Engineer: The target is a universal stress family protein from Acidithiobacillus: MFNQILLAADGSDASAAAVATAIGLAREQRAQLLVVHVVDVYAMYFATPESIDFLVAAGEGILKAVQDQALQSGVVAHTKLLQSDVGGRHISELIIDESNAWPADLVIIGSHGRRGLNHFLIGSVAEGVCQRARTPVLLSR

The starting nanobody, numbered sequentially along its chain, is: QVQLQESGGGLVQAGGSLRLSCAASGNISSFFYMGWYRQAPGKEREFVAAIASTGLTAYADSVKGRFTISRDNAKNTVYLQMNSLKPEDTAVYYCASGGPEYWGQGTQVTVSS

The two are predicted to dock like this:
Amino acid sequence: MFNQILLAADGSDASAAAVATAIGLAREQRAQLLVVHVVDVYAMYFATPESIDFLVAAGEGILKAVQDQALQSGVVAHTKLLQSDVGGRHISELIIDESNAWPADLVIIGSHGRRGLNHFLIGSVAEGVCQRARTPVLLSR
Amino acid sequence: QVQLQESGGGLVQAGGSLRLSCAASGNISSFFYMGWYRQAPGKEREFVAAIASTGLTAYADSVKGRFTISRDNAKNTVYLQMNSLKPEDTAVYYCASGGPEYWGQGTQVTVSS
Repeated sequence: MFNQILLAADGSDASAAAVATAIGLAREQRAQLLVVHVVDVYAMYFATPESIDFLVAAGEGILKAVQDQALQSGVVAHTKLLQSDVGGRHISELIIDESNAWPADLVIIGSHGRRGLNHFLIGSVAEGVCQRARTPVLLSR
Repeated sequence: QVQLQESGGGLVQAGGSLRLSCAASGNISSFFYMGWYRQAPGKEREFVAAIASTGLTAYADSVKGRFTISRDNAKNTVYLQMNSLKPEDTAVYYCASGGPEYWGQGTQVTVSS
């Protein structure tokens, strides 16, 4: 039985499947759902204040969309925007740090991320989360 | 592997317009954002415009009000409409997704006085 489910969302097709699974499981288990999105400021070539503001606004939009989808299914989802820092931590480390701090008892992610290029391979974020997690991890295809 | 191909560049007089296209081999809705960058001779690449999977857009101050980025998911293509072009806009324009790993080969835009 899960009580605190963390979902990492990035707006991709694989993330959409993970979103649906997380909402359904949270409803069935009567669990709290925390949806996170990671803004990777080091992904923008020649990062500027404008490009960082754009990434933050786009990420808040993804979180809002998932929160609205959850509400339509009777699930109140909490959201949190995570941002990479000057230390250059990998996206998976940020997700795991949040899962440990909340804490989560299940982490749900898509098997591919925005950097995953082949539907037959596990993305680097998913791999990193599985490697570091102290909880069950559900990879959604 | 996603491949990006820019087109639509060329020579245009100051005040003129061009529309750049970026065709992607992968599904562009799978990327958090797509964007345009440019590099003038002797200068570093600079951000021009971006559009997120949510439809949100952003522009560099130097192009606001003159350039418009858009996307057509059915055609798997991102566009940059460039109006009121200035000689300062002369550069090679690159389409990119998710950072420097996914760049096109570039298309030359030359704006004559």

Analyst: All structures and outcomes here are computed predictions, and real binding may differ.

Engineer: The first design makes L56I and A58G in the binder's CDR2. What do the old residues touch?

Analyst: The starting design has no reliable pose, so their contacts are unknown. The edited design is far superior by the score and becomes the baseline. I56 rests against target A57, and G58 grazes target F54. Isoleucine's branching or glycine's flexibility may help CDR2 settle against that helix.

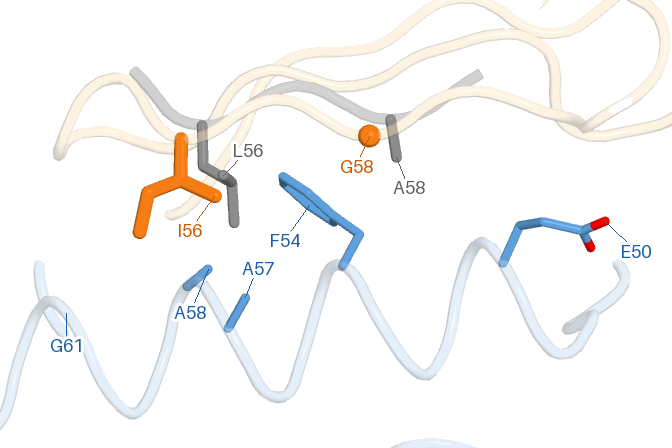
Binder edits L56I and A58G near target F54 and A57, with old side chains gray, new ones orange and target residues blue. Only one of the repeated predictions is pictured each time, with dashes for its possible hydrogen bonds; the discussion ignores those that don't recur across predictions.

Engineer: What about S29Y and Y33F in CDR1?

Analyst: S29 has no lasting contact, while Y33 lies against target M44, F54 and L55. The pair is predicted to be neutral, so the baseline stays. Y29 only brushes target D13, and F33 keeps F54 and L55. The hydroxyl at binder position 33 seems dispensable in this hydrophobic patch.

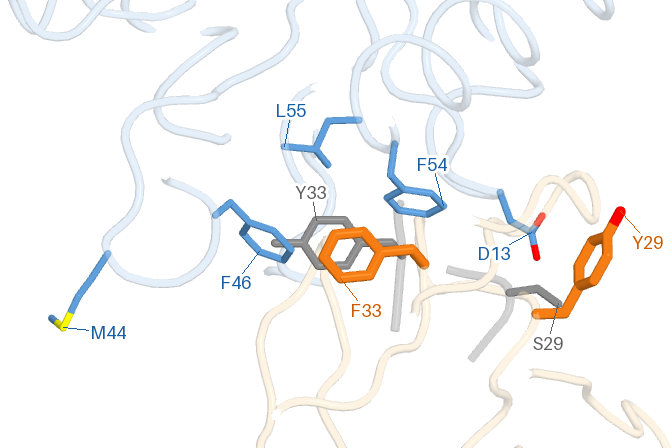
Binder edits Y33F and S29Y with target D13, M44, F54 and L55.

Engineer: Suppose Y33F comes with F32R, its CDR1 neighbor.

Analyst: F32 sits against target H37, A58 and I62. This design underperforms in silico and is dropped. R32 meets target D10 instead, while F33 keeps the tyrosine's contacts. Binder A52 also loses target A58, and binder E101 stops leaning on target Y45. Since Y33F was tolerated before, the likely cause is a charged side chain leaving a mostly nonpolar site.

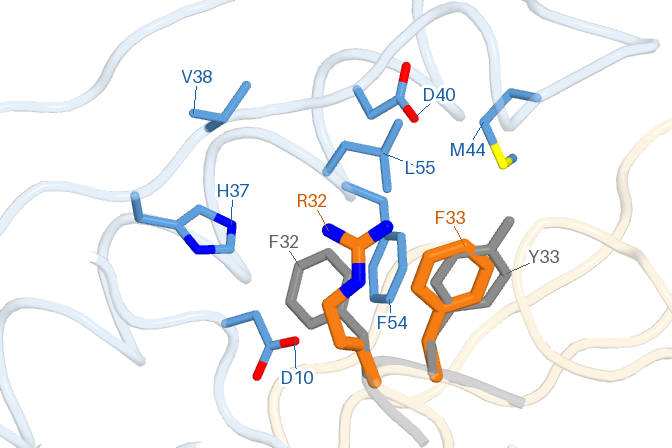
Binder edits F32R and Y33F with target D10, H37, M44, F54 and L55.

Engineer: How do P100G and E101D fare in CDR3?

Analyst: P100 rests on target R114, and E101 touches and hydrogen-bonds to target Y45. The design is about level by the score, leaving the baseline unchanged. G100 skims Y45, and the shorter D101 has no stable partner, so the original contacts appear to contribute little.

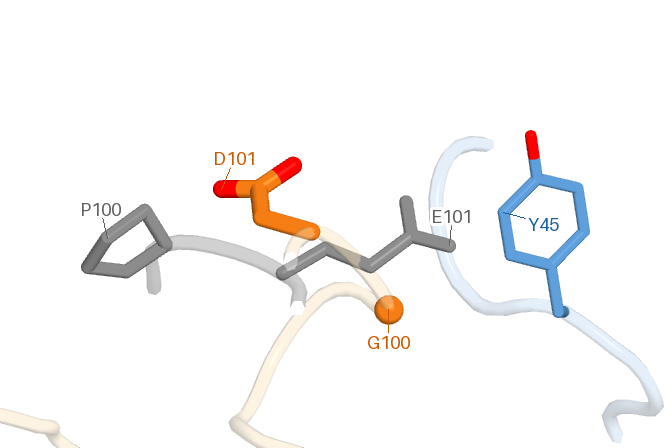
Binder edits P100G and E101D near target Y45, with the old binder overlaid on the new pose.

Engineer: Take F32Y, G58D, P100H and E101M together, across all three loops.

Analyst: In the baseline, F32 contacts target H37, A58 and I62, and G58 grazes target F54. P100 and E101 meet target R114 and Y45. The combination is predicted to weaken binding sharply and is discarded. No dependable pose remains. A hydroxyl or charge near nonpolar surfaces could be responsible, but no edit can be singled out.

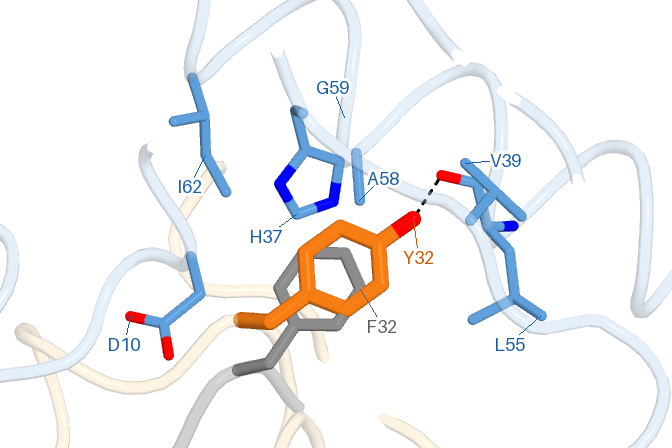
Binder edit F32Y with target H37, A58, G59 and I62.

Engineer: And S30R in CDR1, T57Y and Y59A in CDR2, and G99Q in CDR3?

Analyst: The old residues make only glancing contact, with target D13, F54, E50 and R114 respectively. The set is predicted to be neutral and is not kept. R30, Y57 and A59 remain peripheral. Q99 lies against target D40 and hydrogen-bonds to the backbone of V38 and D40, while binder E101 stops resting on target Y45. Gains and losses may cancel, or the new bonds may only replace bonds to water.

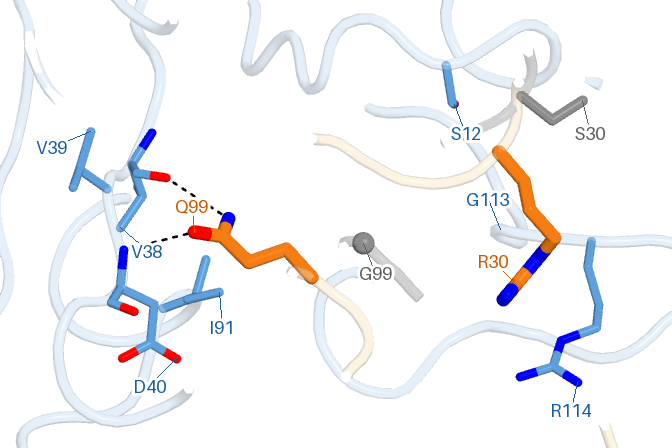
Binder edits G99Q and S30R with target S12, V38, D40 and R114.

Engineer: What happens with S29A and Y33S in CDR1?

Analyst: S29 has no regular partner, and Y33 covers target M44, F54 and L55. The result is far inferior by the score, with no reliable pose, and the baseline stands. Losing the ring at position 33 is the likelier cause, because serine cannot cover that patch as tyrosine or phenylalanine does.

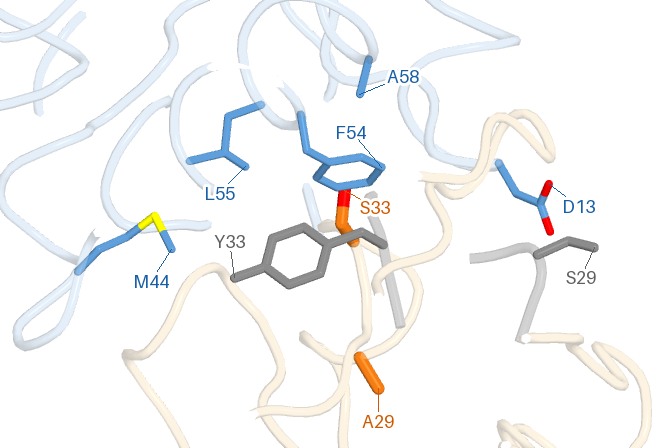
Binder edits Y33S and S29A with target D13, M44, F54 and L55.

Engineer: Now combine S29L in CDR1 and T54V in CDR2 with P100G and E101D.

Analyst: S29 lacks a steady contact, T54 touches target I62, and P100 and E101 meet target R114 and Y45. This design outperforms in silico, and all four edits enter the baseline. V54 contacts target G61 as well as I62. L29 brushes target G11, S12 and D13, and binder N27 gains a hydrogen bond to D13. The CDR3 pair again loses its contacts and was neutral alone, so the gain probably involves S29L, T54V or both. Valine offers threonine's shape without a hydroxyl, which should suit the nonpolar helix face.

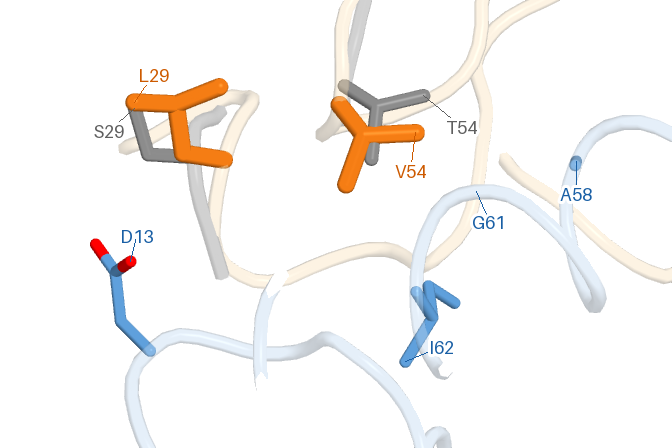
Binder edits T54V and S29L with target D13, G61 and I62.

Engineer: What if I56L and D101E restore two starting residues?

Analyst: I56 rests on target A57, and D101 has no lasting contact. The reversal is predicted to be strongly deleterious and is rejected. L56 touches target F54, A57 and A58, while E101 finds no partner. Binder F32 gains target L55, but binder V54 loses target G61. These contacts do not explain so large a drop.

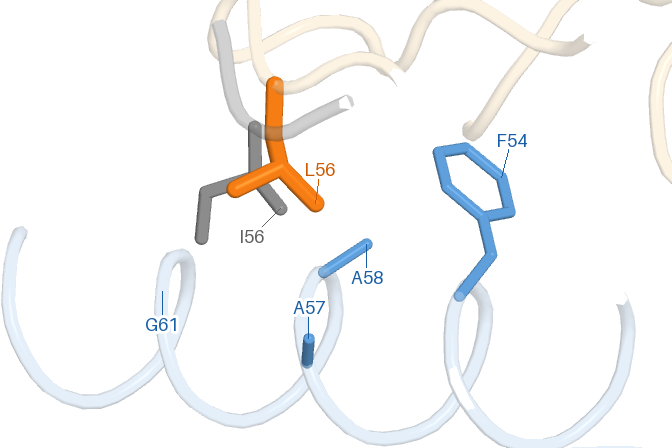
Binder edit I56L with target F54, A57, A58 and G61.

Engineer: Consider S53T in CDR2 with G99Y in CDR3.

Analyst: S53 hydrogen-bonds to the backbone of target G11, and G99 just skims target A43 and Y45. The pair is predicted to strengthen binding, and both edits join the baseline. T53 preserves the G11 bond. Y99 hydrogen-bonds to the backbone of target D40 and nestles against D40, A43, M44 and L55. Unlike the earlier glutamine, it adds hydrophobic coverage to that bond, a plausible source of the gain, though S53T may contribute.

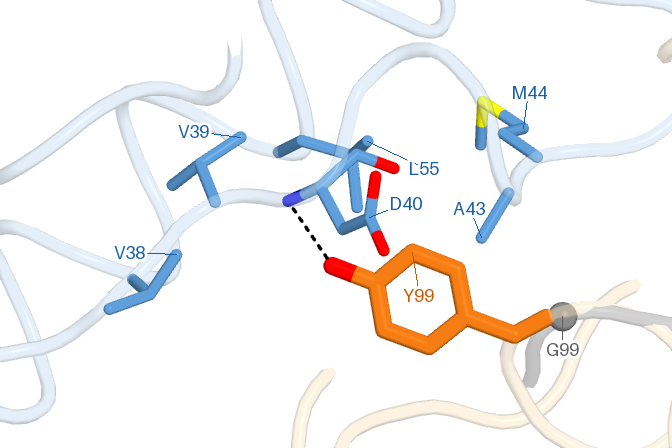
Binder edit G99Y with target D40, A43, M44 and L55.

Engineer: How about L29N and Y33N in CDR1, T53K in CDR2 and Y99F in CDR3?

Analyst: L29 now lies against target D13, sharing a backbone hydrogen bond. Y33 covers target M44, F54 and L55, while T53 and Y99 bond to the backbone of target G11 and D40. The design underperforms badly in silico and is set aside. N29 only grazes D13, N33 keeps just F54, and F99 loses the D40 bond. K53 retains the G11 bond and adds a salt bridge to D13, apparently too little to offset the losses.

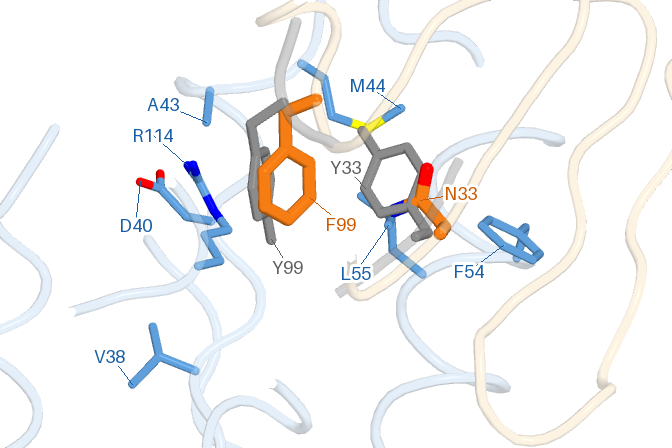
Binder edits Y99F and Y33N with target D40, M44, F54 and L55.

Engineer: What does F32V in CDR1 do alongside I56L in CDR2?

Analyst: F32 contacts target H37, A58, G59 and I62, and I56 now spans target F54, A57 and A58. The pair is inferior by the score, so neither edit stays. L56 keeps those partners, but V32 meets target G11 and S12 instead. Binder Y33 trades target M44 for A58 and a hydrogen bond to H37. Valine probably cannot fill the ring's site, although leucine at 56 has also appeared in other lower-ranked designs.

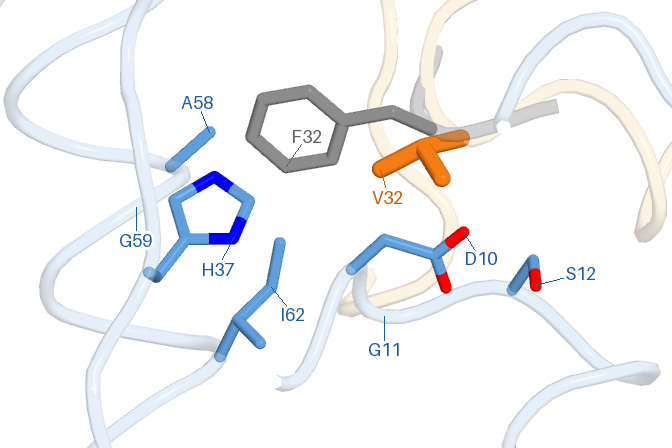
Binder edit F32V with target G11, S12, H37, A58 and I62.

Engineer: Take a stretch of CDR2: I51L, A52P, T53L and V54M.

Analyst: I51 grazes target F54, and A52 sits against it. T53 bonds to target G11, and V54 meets target G61 and I62. The edits are predicted to weaken binding greatly and are not adopted. The pose becomes unreliable. Proline may distort the loop, and leucine lacks threonine's hydrogen-bonding hydroxyl, but the causes cannot be separated.

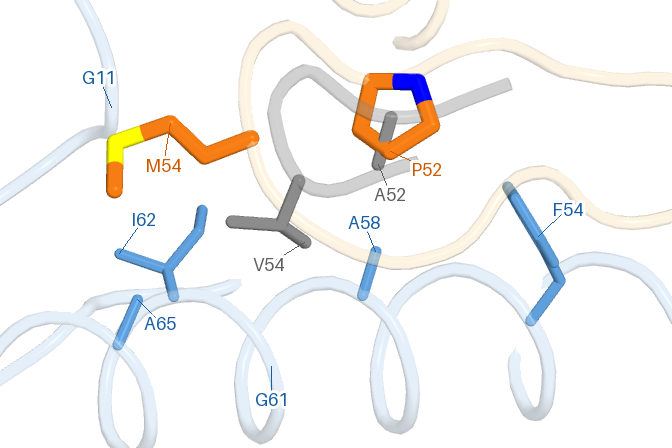
Binder edits V54M and A52P with target F54, G61 and I62.

Engineer: What about N27S and S30V in CDR1, with I56T and Y59R in CDR2?

Analyst: N27 hydrogen-bonds to target D13, and I56 lies on target F54, A57 and A58. S30 brushes target S12 and D13, and Y59 brushes target E50. This design is far inferior by the score, and the baseline holds. S27 loses its contact, V30 and R59 stay marginal, and binder T53 loses its bond to target G11. T56 keeps the same partners but is more polar. Both the lost bonds and that polarity could matter.

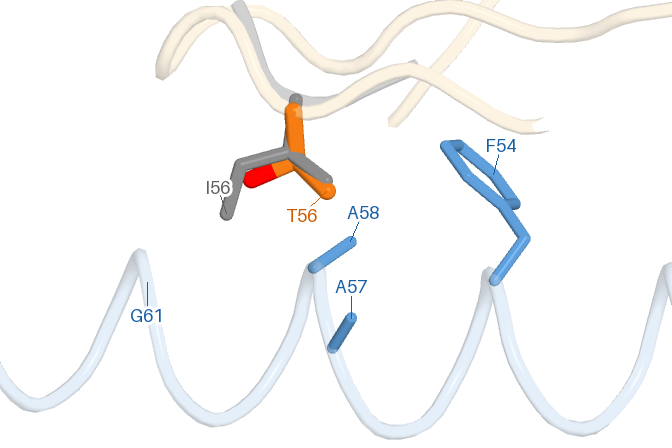
Binder edit I56T with target F54, A57 and A58.

Engineer: And L29R and F32L in CDR1, I51L in CDR2 and Y99P in CDR3?

Analyst: L29 holds target D13, and F32 meets target H37, A58, G59 and I62. I51 grazes target F54, while Y99 spans target D40, A43, M44 and L55. The combination is predicted to be highly deleterious and is dropped. L51 still grazes F54, but R29, L32 and P99 leave their old partners for the area around target R114. Binder T53 loses its G11 bond too. Removing both rings probably unseats the loops.

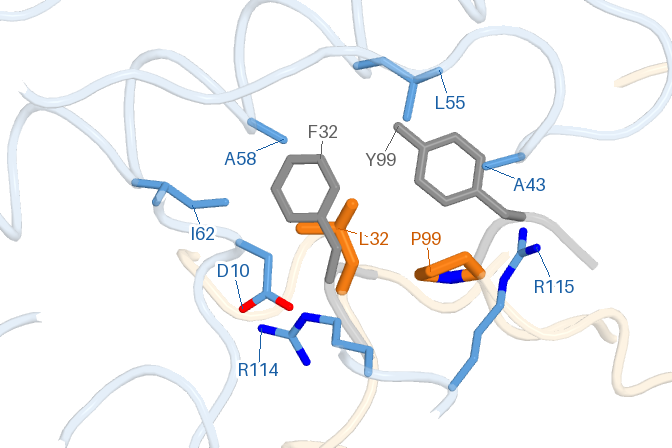
Binder edits Y99P and F32L with target A43, L55, I62, R114 and R115.

Engineer: Which design is best overall?

Analyst: The one carrying S29L, S53T, T54V, L56I, A58G, G99Y, P100G and E101D. It far outperforms the start in silico and has a confident predicted interface: QVQLQESGGGLVQAGGSLRLSCAASGNILSFFYMGWYRQAPGKEREFVAAIATVGITGYADSVKGRFTISRDNAKNTVYLQMNSLKPEDTAVYYCASGYGDYWGQGTQVTVSS

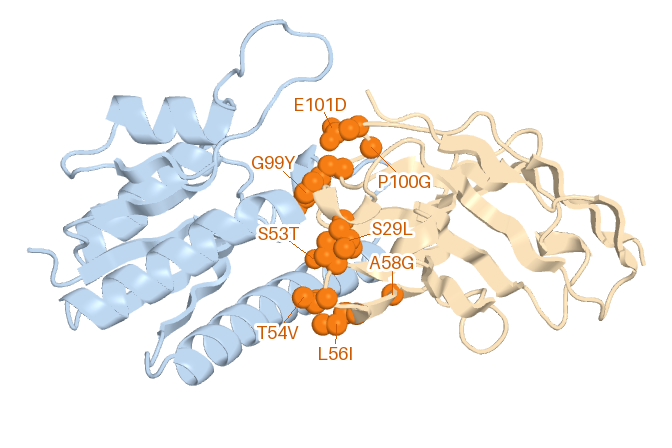
The final complex, with the target pale blue, the binder pale orange and the side chains that differ from the start as orange spheres.

Engineer: What does this target want from a binder?

Analyst: The predictions favor aromatic rings on its hydrophobic surface. Binder F32 covers target H37, A58, G59 and I62, and tyrosine or phenylalanine at 33 covers F54 and L55. Binder Y99 combines contact with target A43, M44 and L55 with a backbone bond to D40.

In CDR2, they favor branched nonpolar V54 and I56 along the target helix, with small residues at 52 and 58. At the edge, binder N27, L29 and T53 supply hydrogen bonds to target D13 and G11. Binder framework residues Y37, R45, F47 and W103 add contacts around target Y45, F46, E50 and S51, though none was varied.

Designs that remove the rings, replace I56 or rewrite the CDR2 loop fare poorly, and extra polar contacts do not reliably help. Because the edits came in groups, these preferences remain inferences from the predictions.